# A nanobody against a HicB-family protein from Acidaminococcaceae

The surface this nanobody covers is a patch of β-sheet, flanked by acidic loops on one side and a helical face on the other. It belongs to a predicted HicB-family nuclease of the RNase H fold from Acidaminococcaceae, and the sequence may be a single domain.

Target: MKDINFYMNLDYPYEITPEEDSGYHAEIPLLPGCIAHGETEEEALQYLNVAKCEWISGMLERHIPIPQPPYKVISVSHNWKRTGR

Starting nanobody: QVQLQESGGGLVQAGGSLRLSCAASGRTFKIYGMGWFRQAPGKEREFVATIWVRHGRTYYTDSVKGRFTISRDNAKNTVYLQMNSLKPDDTAVYYCAALDSGYGNIGRVGAYDYWGQGTQVTVSS

Structure prediction before any mutation:
């Protein structure tokens, strides 16, 4: 059975960008609507991990299929993205 | 703590336009995002659009992309939803919602802490 721990251990590609004013925006494109803001990159990624957990938990509760990330081994370097652990 | 008041709903023919407004009052400094959900009779409340106040990025459900535009007036703590090329399927009660957390799933009802009373939009064919 695929539970919250299964998905939380998957390497979803994420994007992090500085804001125009201050801080950082982070989001997981494969999980539409999963976003976070933080004053530092670390803070934004920490909140993104919380948002990921809430996103996935909501889909599991509703019995909606959750997209899985493509496994990006070293050989796919042209699409290299920063991933969370 | 935060109160939201929608306005601008009404009856319009298909192909027409409406502009919804949502004014926020109270402890508005806590708001990170404001947006719109809609609920047709017999259906669950569904995400329409949200604007993130810190960076101004906008997010839309697929069925409204290209037709609806969300915008914000920070000076008035007011969010607008410009709805163009309206279709009968857009008929619903439209709710303003606000989120006081810097993260979450912005497409989900549960991510929003404050809700308006709703304004009816009816699109006739």
């Amino acid at each position: 059975m695929k539970d919250i721990n299964f998905y939380m251990n998957l390497d979803y590609p994420y994007e992090i960008t500085p804001e125009e004013d201050s801080g950082y925006h982070a989001e997981i494109p494969l999980l539409p609507g999963c976003i976070a803001h933080g004053e530092t990159e670390e803070e934004a990624l920490q909140y993104l991990n919380v948002a990921k957990c809430e996103w996935i938990s909501g889909m599991l509760e509703r019995h909606i299929p959750i997209p899985q990330p493509p496994y990006k081994v070293i050989s796919v370097s042209h699409n290299w993205k920063r991933t969370g652990r | 703590q935060v109160q939201l008041q929608e306005s601008g709903g009404g009856l319009v023919q298909a192909g027409g336009s409406l502009r919804l407004s949502c004014a926020a009052s109270g402890r508005t400094f806590k708001i990170y995002g404001m947006g719109w959900f809609r609920q047709a009779p017999g259906k669950e409340r569904e995400f329409v659009a949200t604007i993130w106040v810190r960076h101004g990025r906008t997010y839309y459900t697929d069925s409204v992309k290209g037709r609806f535009t969300i915008s914000r007036d920070n000076a008035k703590n007011t969010v607008y939803l410009q709805m163009n090329s309206l279709k009968p399927d857009d008929t619903a009660v439209y709710y303003c919602a606000a989120l006081d957390s810097g993260y979450g799933n912005i497409g989900r009802v549960g991510a929003y802490d404050y809700w308006g009373q709703g304004t009816q939009v009816t699109v006739s064919s």

The structures here are models, and every effect on binding is computed from them rather than measured. Numbering runs sequentially along each chain, with no antibody scheme.

Initially, the nanobody's CDR2 lies over the sheet around target His25 and His37. CDR3 makes backbone hydrogen bonds along the target's Gly33–His37 stretch and reaches the helix carrying Tyr47 and Trp55. Each mutant carries swaps in the nanobody and is compared with the working design, the best so far.

## 1. W52F and I106V

Trp52 in CDR2 rests on target Ile35. Ile106 in CDR3 touches that residue too, and hydrogen-bonds through its backbone to target Gly33. The mutant ranks worse. It yields no reliable pose, so we can only suspect that two smaller side chains leave Ile35 poorly covered.

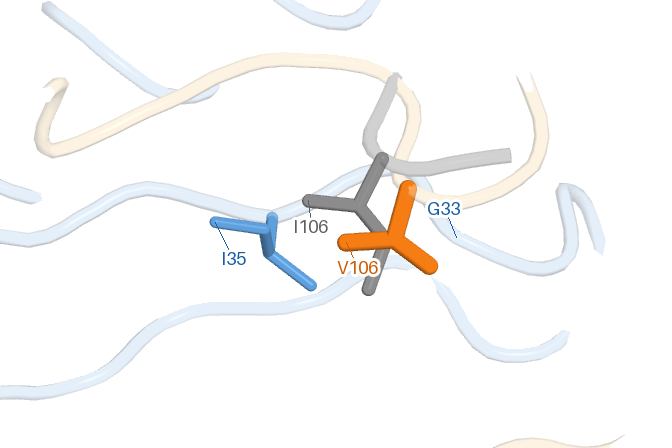
I106V beside target Gly33 and Ile35, with the old side chain gray, the new one orange and target residues blue. Only one of the repeated predictions is pictured each time, with dashes for its possible hydrogen bonds; the description keeps to bonds found in a majority of the models.

## 2. R57K and G104T

Arg57 in CDR2 hydrogen-bonds to target Thr17 and His25, while Gly104 in CDR3 pairs its backbone with target Ile35. These swaps are predicted to weaken binding. The model cannot place the mutant with confidence. Branched threonine may crowd a position lying close against the strand, though the lysine could also contribute.

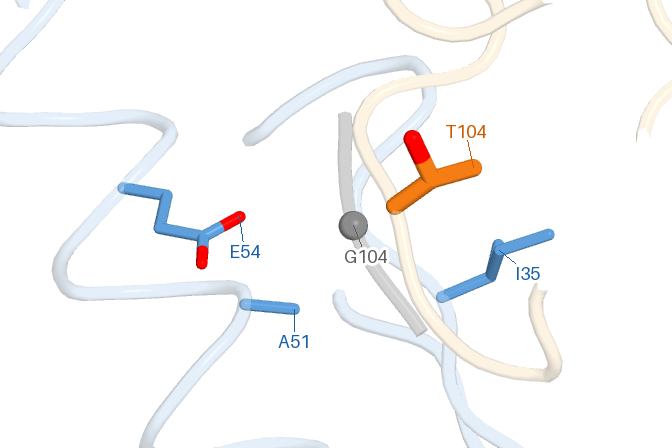
G104T with target Ile35, Ala51 and Glu54.

## 3. R57T and G104N

The same positions change, Arg57 over target His25 and Gly104 alongside target Ile35. This mutant ranks far worse. Again no dependable pose emerges. Limited room at 104 would fit both results, but so would the loss of the arginine.

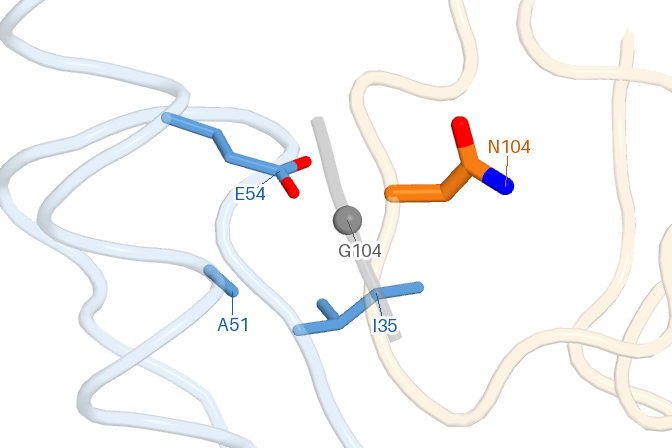
G104N with target Ile35, Ala51 and Glu54.

## 4. G102P and V109P

In CDR3, Gly102 shares a backbone hydrogen bond with target His37, and Val109 has no lasting contact. The modelled interface improves greatly, and this becomes the working design.

Pro102 keeps the backbone bond and lays its ring against target Tyr47, while Pro109 stays clear. In CDR2, His55 leaves target His25 and Arg57 loses its bond to target Thr17. The new packing plausibly helps, and either proline could stiffen the loop, so the credit belongs to the pair.

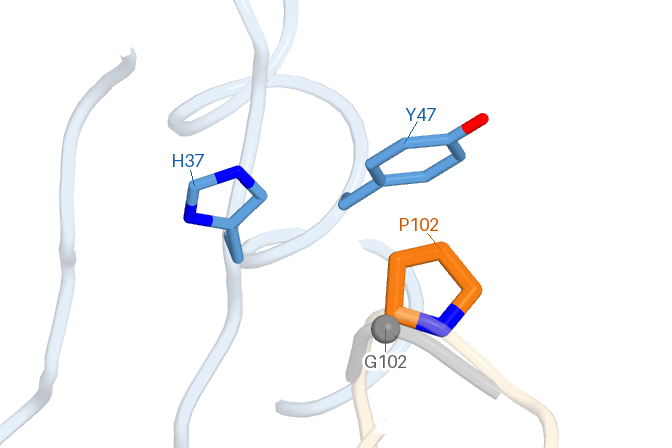
G102P with target His37 and Tyr47.

## 5. R54N and R57Q

In the working design, Arg54 forms a salt bridge with target Glu39, and Arg57 forms one with Glu19 while leaning on His25. The swaps are predicted to be harmful. Asn54 only grazes target Glu19, Asp21 and His37, and Gln57 hardly reaches His25. Removing both positive charges beside an acidic patch is a plausible cause.

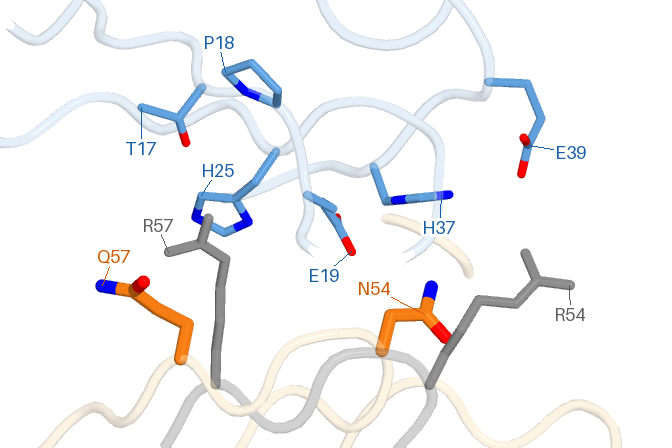
R54N and R57Q among target Glu19, His25, His37 and Glu39.

## 6. R57Q and N105T

Arg57 is the partner of target Glu19, and Asn105 in CDR3 sits against target Trp55. The modelled interface deteriorates. Thr105 still touches Trp55, but Gln57 makes no sustained contact. Nanobody Arg54 also loses target Glu39, and Arg108 leaves target Arg62. Despite fresh packing by nanobody Tyr32 and His55, the missing salt bridges may account for the decline.

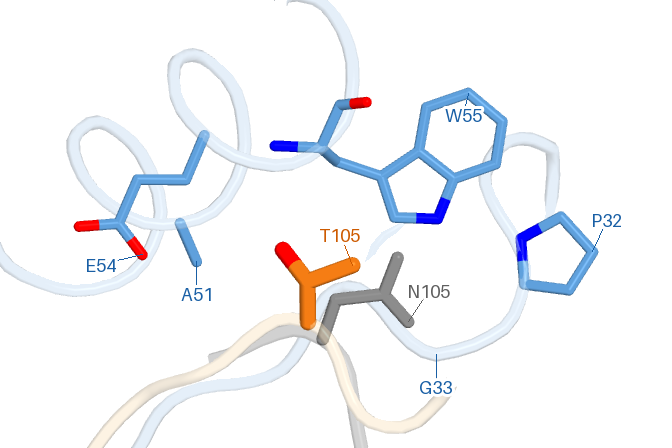
N105T with target Gly33, Glu54 and Trp55.

## 7. R57I and N105R

These swaps again replace Arg57, next to target Glu19 and His25, and Asn105, on target Trp55. They are predicted to be strongly deleterious. With no trustworthy pose, the reason is uncertain. Isoleucine cannot form a salt bridge, and a long arginine may fit badly between the loop and the helix.

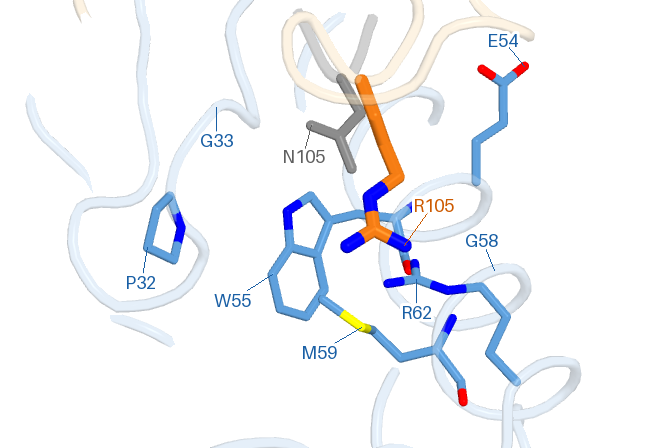
N105R laid onto the earlier design's pose, near target Glu54, Trp55 and Arg62.

## 8. G107I and G110E

Neither of these CDR3 glycines makes persistent contact with the target. The mutant ranks better and takes over as the working design. Ile107 now covers target Pro32 and Gly33, while Glu110 has no regular partner. Burying more nonpolar surface is a reasonable explanation, although the swaps are not tested separately.

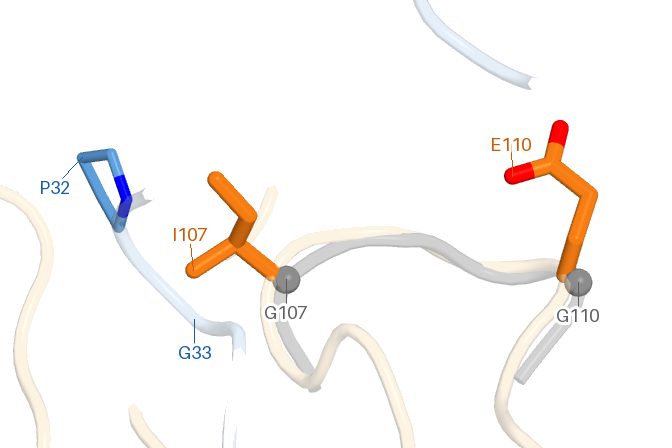
G107I and G110E with target Pro32 and Gly33.

## 9. N105P and I106V

Asn105 lies on target Trp55, and Ile106 on target Gly33 and Ile35. The pair is predicted to be neutral, so the working design stands. Pro105 touches target Glu54 as well as Trp55, Val106 keeps the old contacts, and Ile107 shifts from target Pro32 to Trp55. CDR2 both gains and loses contacts, so small effects may cancel.

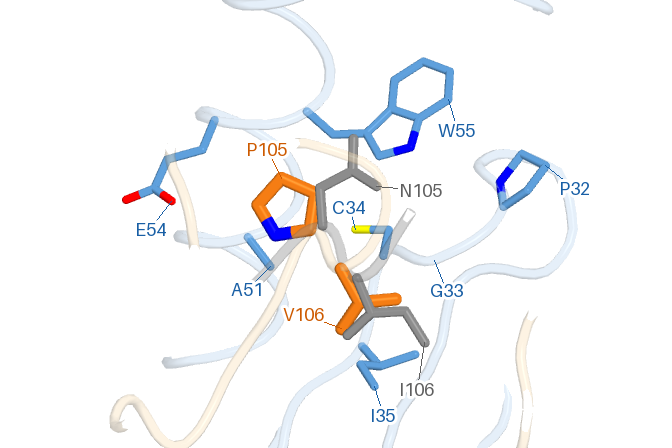
N105P and I106V with target Gly33, Ile35, Glu54 and Trp55.

## 10. G104A and N105P

Gly104 pairs with the backbone of target Ile35, and Asn105 meets target Trp55. The ranking is essentially unchanged, and neither swap is kept. Ala104 preserves the backbone bond, Pro105 again touches target Glu54 and Trp55, and Glu110 finds a salt bridge with target Arg62. Position 104 apparently has room for a methyl group, at least beside proline.

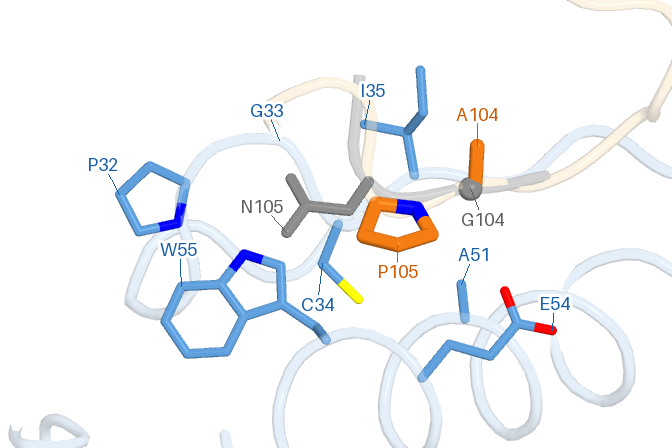
G104A and N105P with target Ile35, Ala51, Glu54 and Trp55.

## 11. K30S and I106V

Lys30 in CDR1 has no stable target contact, while Ile106 covers target Gly33 and Ile35. Binding is predicted to weaken. Ser30 is likewise unengaged and Val106 retains the same partners, so the contacts do not explain the result. Slightly looser packing or the lost positive charge could be responsible.

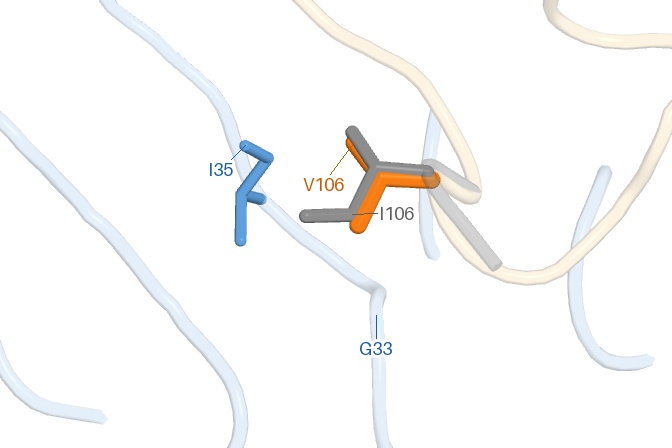
I106V with target Gly33 and Ile35.

## 12. N105P and R108L

Asn105 rests on target Trp55, and Arg108 presses against target Arg62, bringing like charges together. The swaps are predicted to strengthen binding substantially, and both enter the working design.

Pro105 lies against target Glu54 and Trp55, while Leu108 just brushes the helix from Glu54 to Arg62. Ile107 gains target Trp55, and nanobody Arg54 and His55 engage target Asp21. Since N105P appears earlier in neutral pairs, relief of the charge repulsion is an attractive explanation, but R108L is never tested alone.

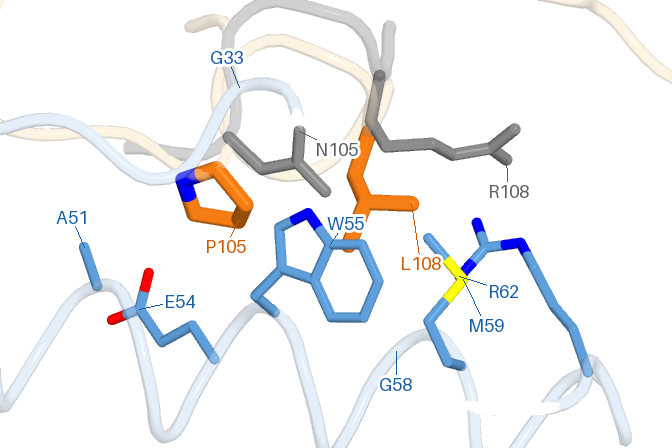
N105P and R108L with target Glu54, Trp55, Met59 and Arg62.

## 13. I106A and I107V

Ile106 covers target Gly33 and Ile35, and Ile107 now nestles against target Pro32, Trp55 and Met59. This mutant ranks worse. Ala106 keeps its backbone bond and Ile35 contact but no longer packs against Gly33, and Val107 only skims its neighbours. CDR2 also loses links to target Glu19 and Asp21. The shorter side chains probably underfill this nonpolar patch.

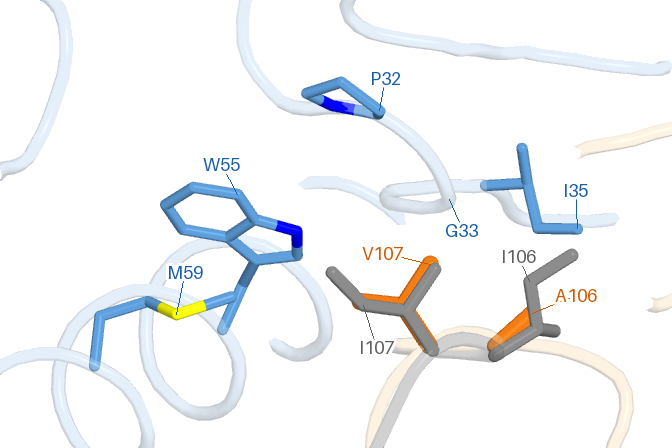
I106A and I107V with target Pro32, Gly33, Ile35, Trp55 and Met59.

## 14. Y103Q and P109L

Tyr103 fits between strand and helix, touching target Ala36, Tyr47, Val50 and Ala51. Pro109 is only marginally in contact with target Arg62. The swaps are predicted to be harmless but bring no gain, and are not retained. Gln103 reaches the same residues, and Leu109 stays peripheral. An aromatic ring thus seems dispensable at 103 if the replacement spans the site.

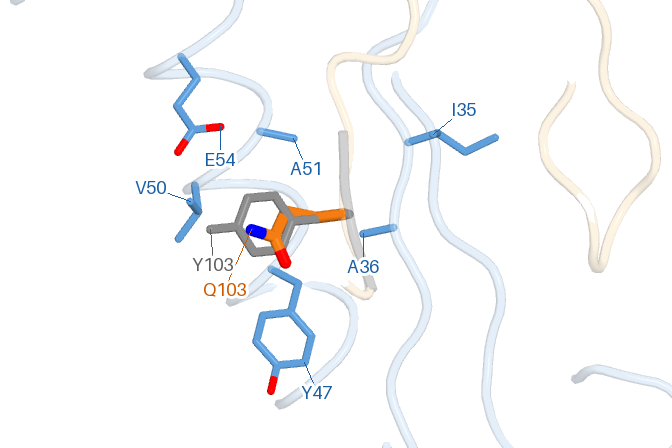
Y103Q with target Ala36, Tyr47, Val50 and Ala51.

## 15. Y103D and E110N

Tyr103 occupies that same mostly nonpolar site, while Glu110 forms a salt bridge with target Arg62 and lies near Glu61. The modelled interface deteriorates sharply. Asp103 keeps only target Tyr47 and puts its charge near Glu54. Asn110 gives up the salt bridge, and Arg54 loses target Asp21. Lost packing, repulsion and broken charge pairs probably all contribute.

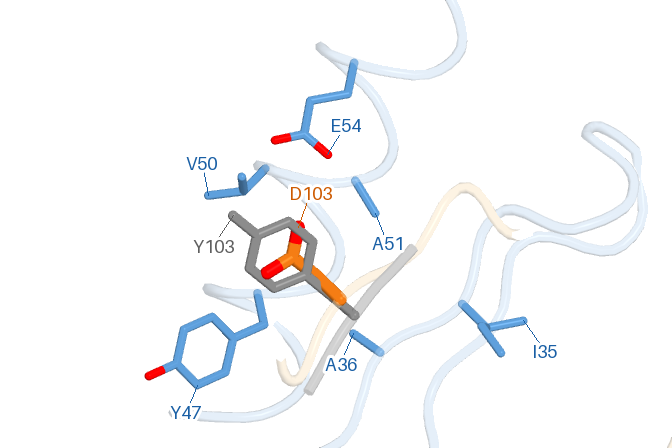
Y103D with target Tyr47, Val50, Ala51 and Glu54.

## 16. R54K and R57E

Arg54 now bridges target Asp21 and Glu39 and hydrogen-bonds to Ser22 and His37. Arg57 pairs with target Glu19 and leans on His25. The mutant ranks about the same, leaving the working design in place.

Lys54 retains only packing against His37, and Glu57 has no consistent contact. The contacts cannot explain why so much loss costs so little. Neither arginine appears essential in this design, which argues for caution in blaming position 57 for earlier declines.

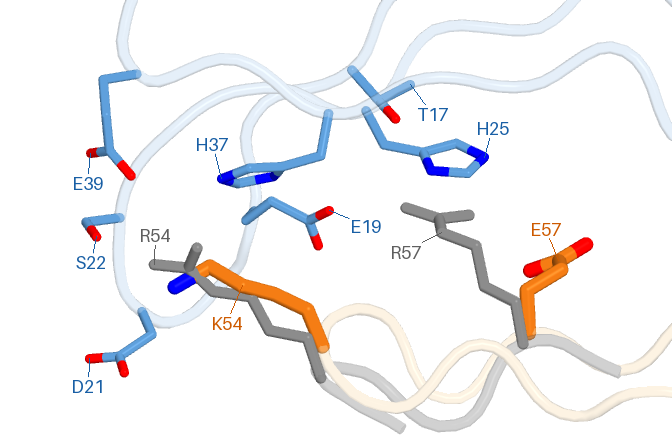
R54K and R57E among target Glu19, Asp21, His25, His37 and Glu39.

## 17. P102I and Y103I

Pro102 bonds to the backbone of target His37 and touches Tyr47, and Tyr103 reaches from target Ala36 to the helix. The pair is predicted to be very harmful. Ile102 keeps the old contacts and adds packing against His37, but Ile103 misses Ala36, and Arg54 loses target Asp21. These modest changes hardly explain the size of the drop. Adjacent branched residues may strain the loop, or it may miss the proline's rigidity.

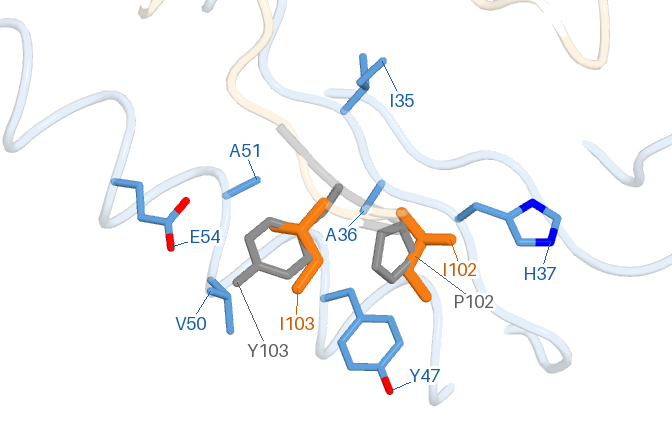
P102I and Y103I with target Ala36, His37, Tyr47 and Val50.

## 18. Y59W and P105L

Tyr59 in CDR2 hydrogen-bonds to target His25 and touches Ile35, while Pro105 sits on target Glu54 and Trp55. The mutant ranks much worse. Trp59 keeps Ile35 but loses the hydrogen bond, and Leu105 keeps only Trp55. CDR2 rearranges, losing target Asp21 as Arg57 trades Glu19 for Glu27. Either the bulkier ring or the loss of the proline could unsettle the fit.

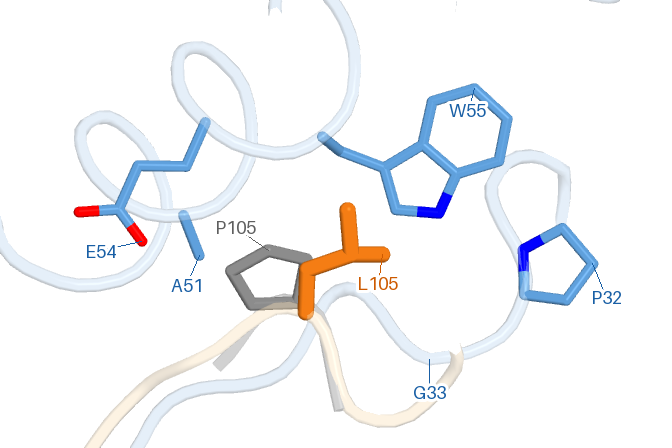
P105L with target Gly33, Glu54 and Trp55.

## What this target wants

The best design is mutant 12, which ranks far better than the start and has a confidently predicted interface. It carries G102P, N105P, G107I, R108L, V109P and G110E, all in CDR3.

Final nanobody: QVQLQESGGGLVQAGGSLRLSCAASGRTFKIYGMGWFRQAPGKEREFVATIWVRHGRTYYTDSVKGRFTISRDNAKNTVYLQMNSLKPDDTAVYYCAALDSPYGPIILPEAYDYWGQGTQVTVSS

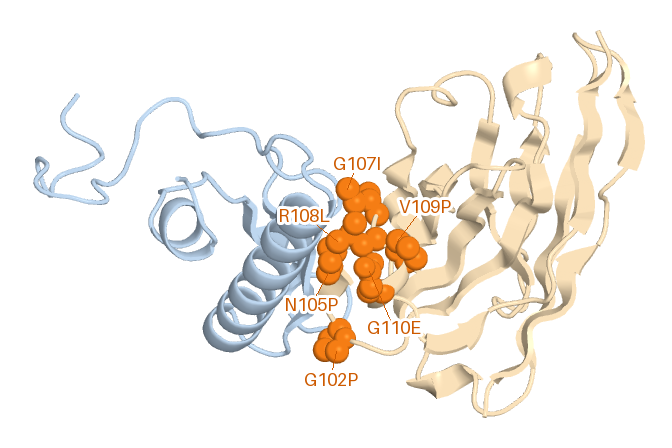
The final complex, with the target pale blue, the nanobody pale orange and side chains that differ from the start as orange spheres.

The predictions favor a CDR3 whose backbone at 102, 104 and 106 pairs with target His37, Ile35 and Gly33. They favor proline at 102 against target Tyr47, proline at 105 against target Trp55, and glycine or alanine at 104. Position 103 suits a long, uncharged side chain, tyrosine or glutamine, that reaches both strand and helix. Isoleucines at 106 and 107 cover the nonpolar patch formed by target Pro32, Ile35, Trp55 and Met59. Near target Arg62, the preference is for an uncharged residue at 108 and glutamate at 110, while 109 takes proline or leucine.

In CDR2, the favored designs keep Trp52 on target Ile35 and Tyr59 bonded to target His25. Arginines at 54 and 57 complement the acidic loops, although a lysine–glutamate pair ranks about as well.

Because the swaps come in pairs, these preferences remain inferences. The predictions argue against larger side chains at 104, trimming 106 and 107 together, making both 54 and 57 uncharged, and setting like charges beside target Glu54 or Arg62.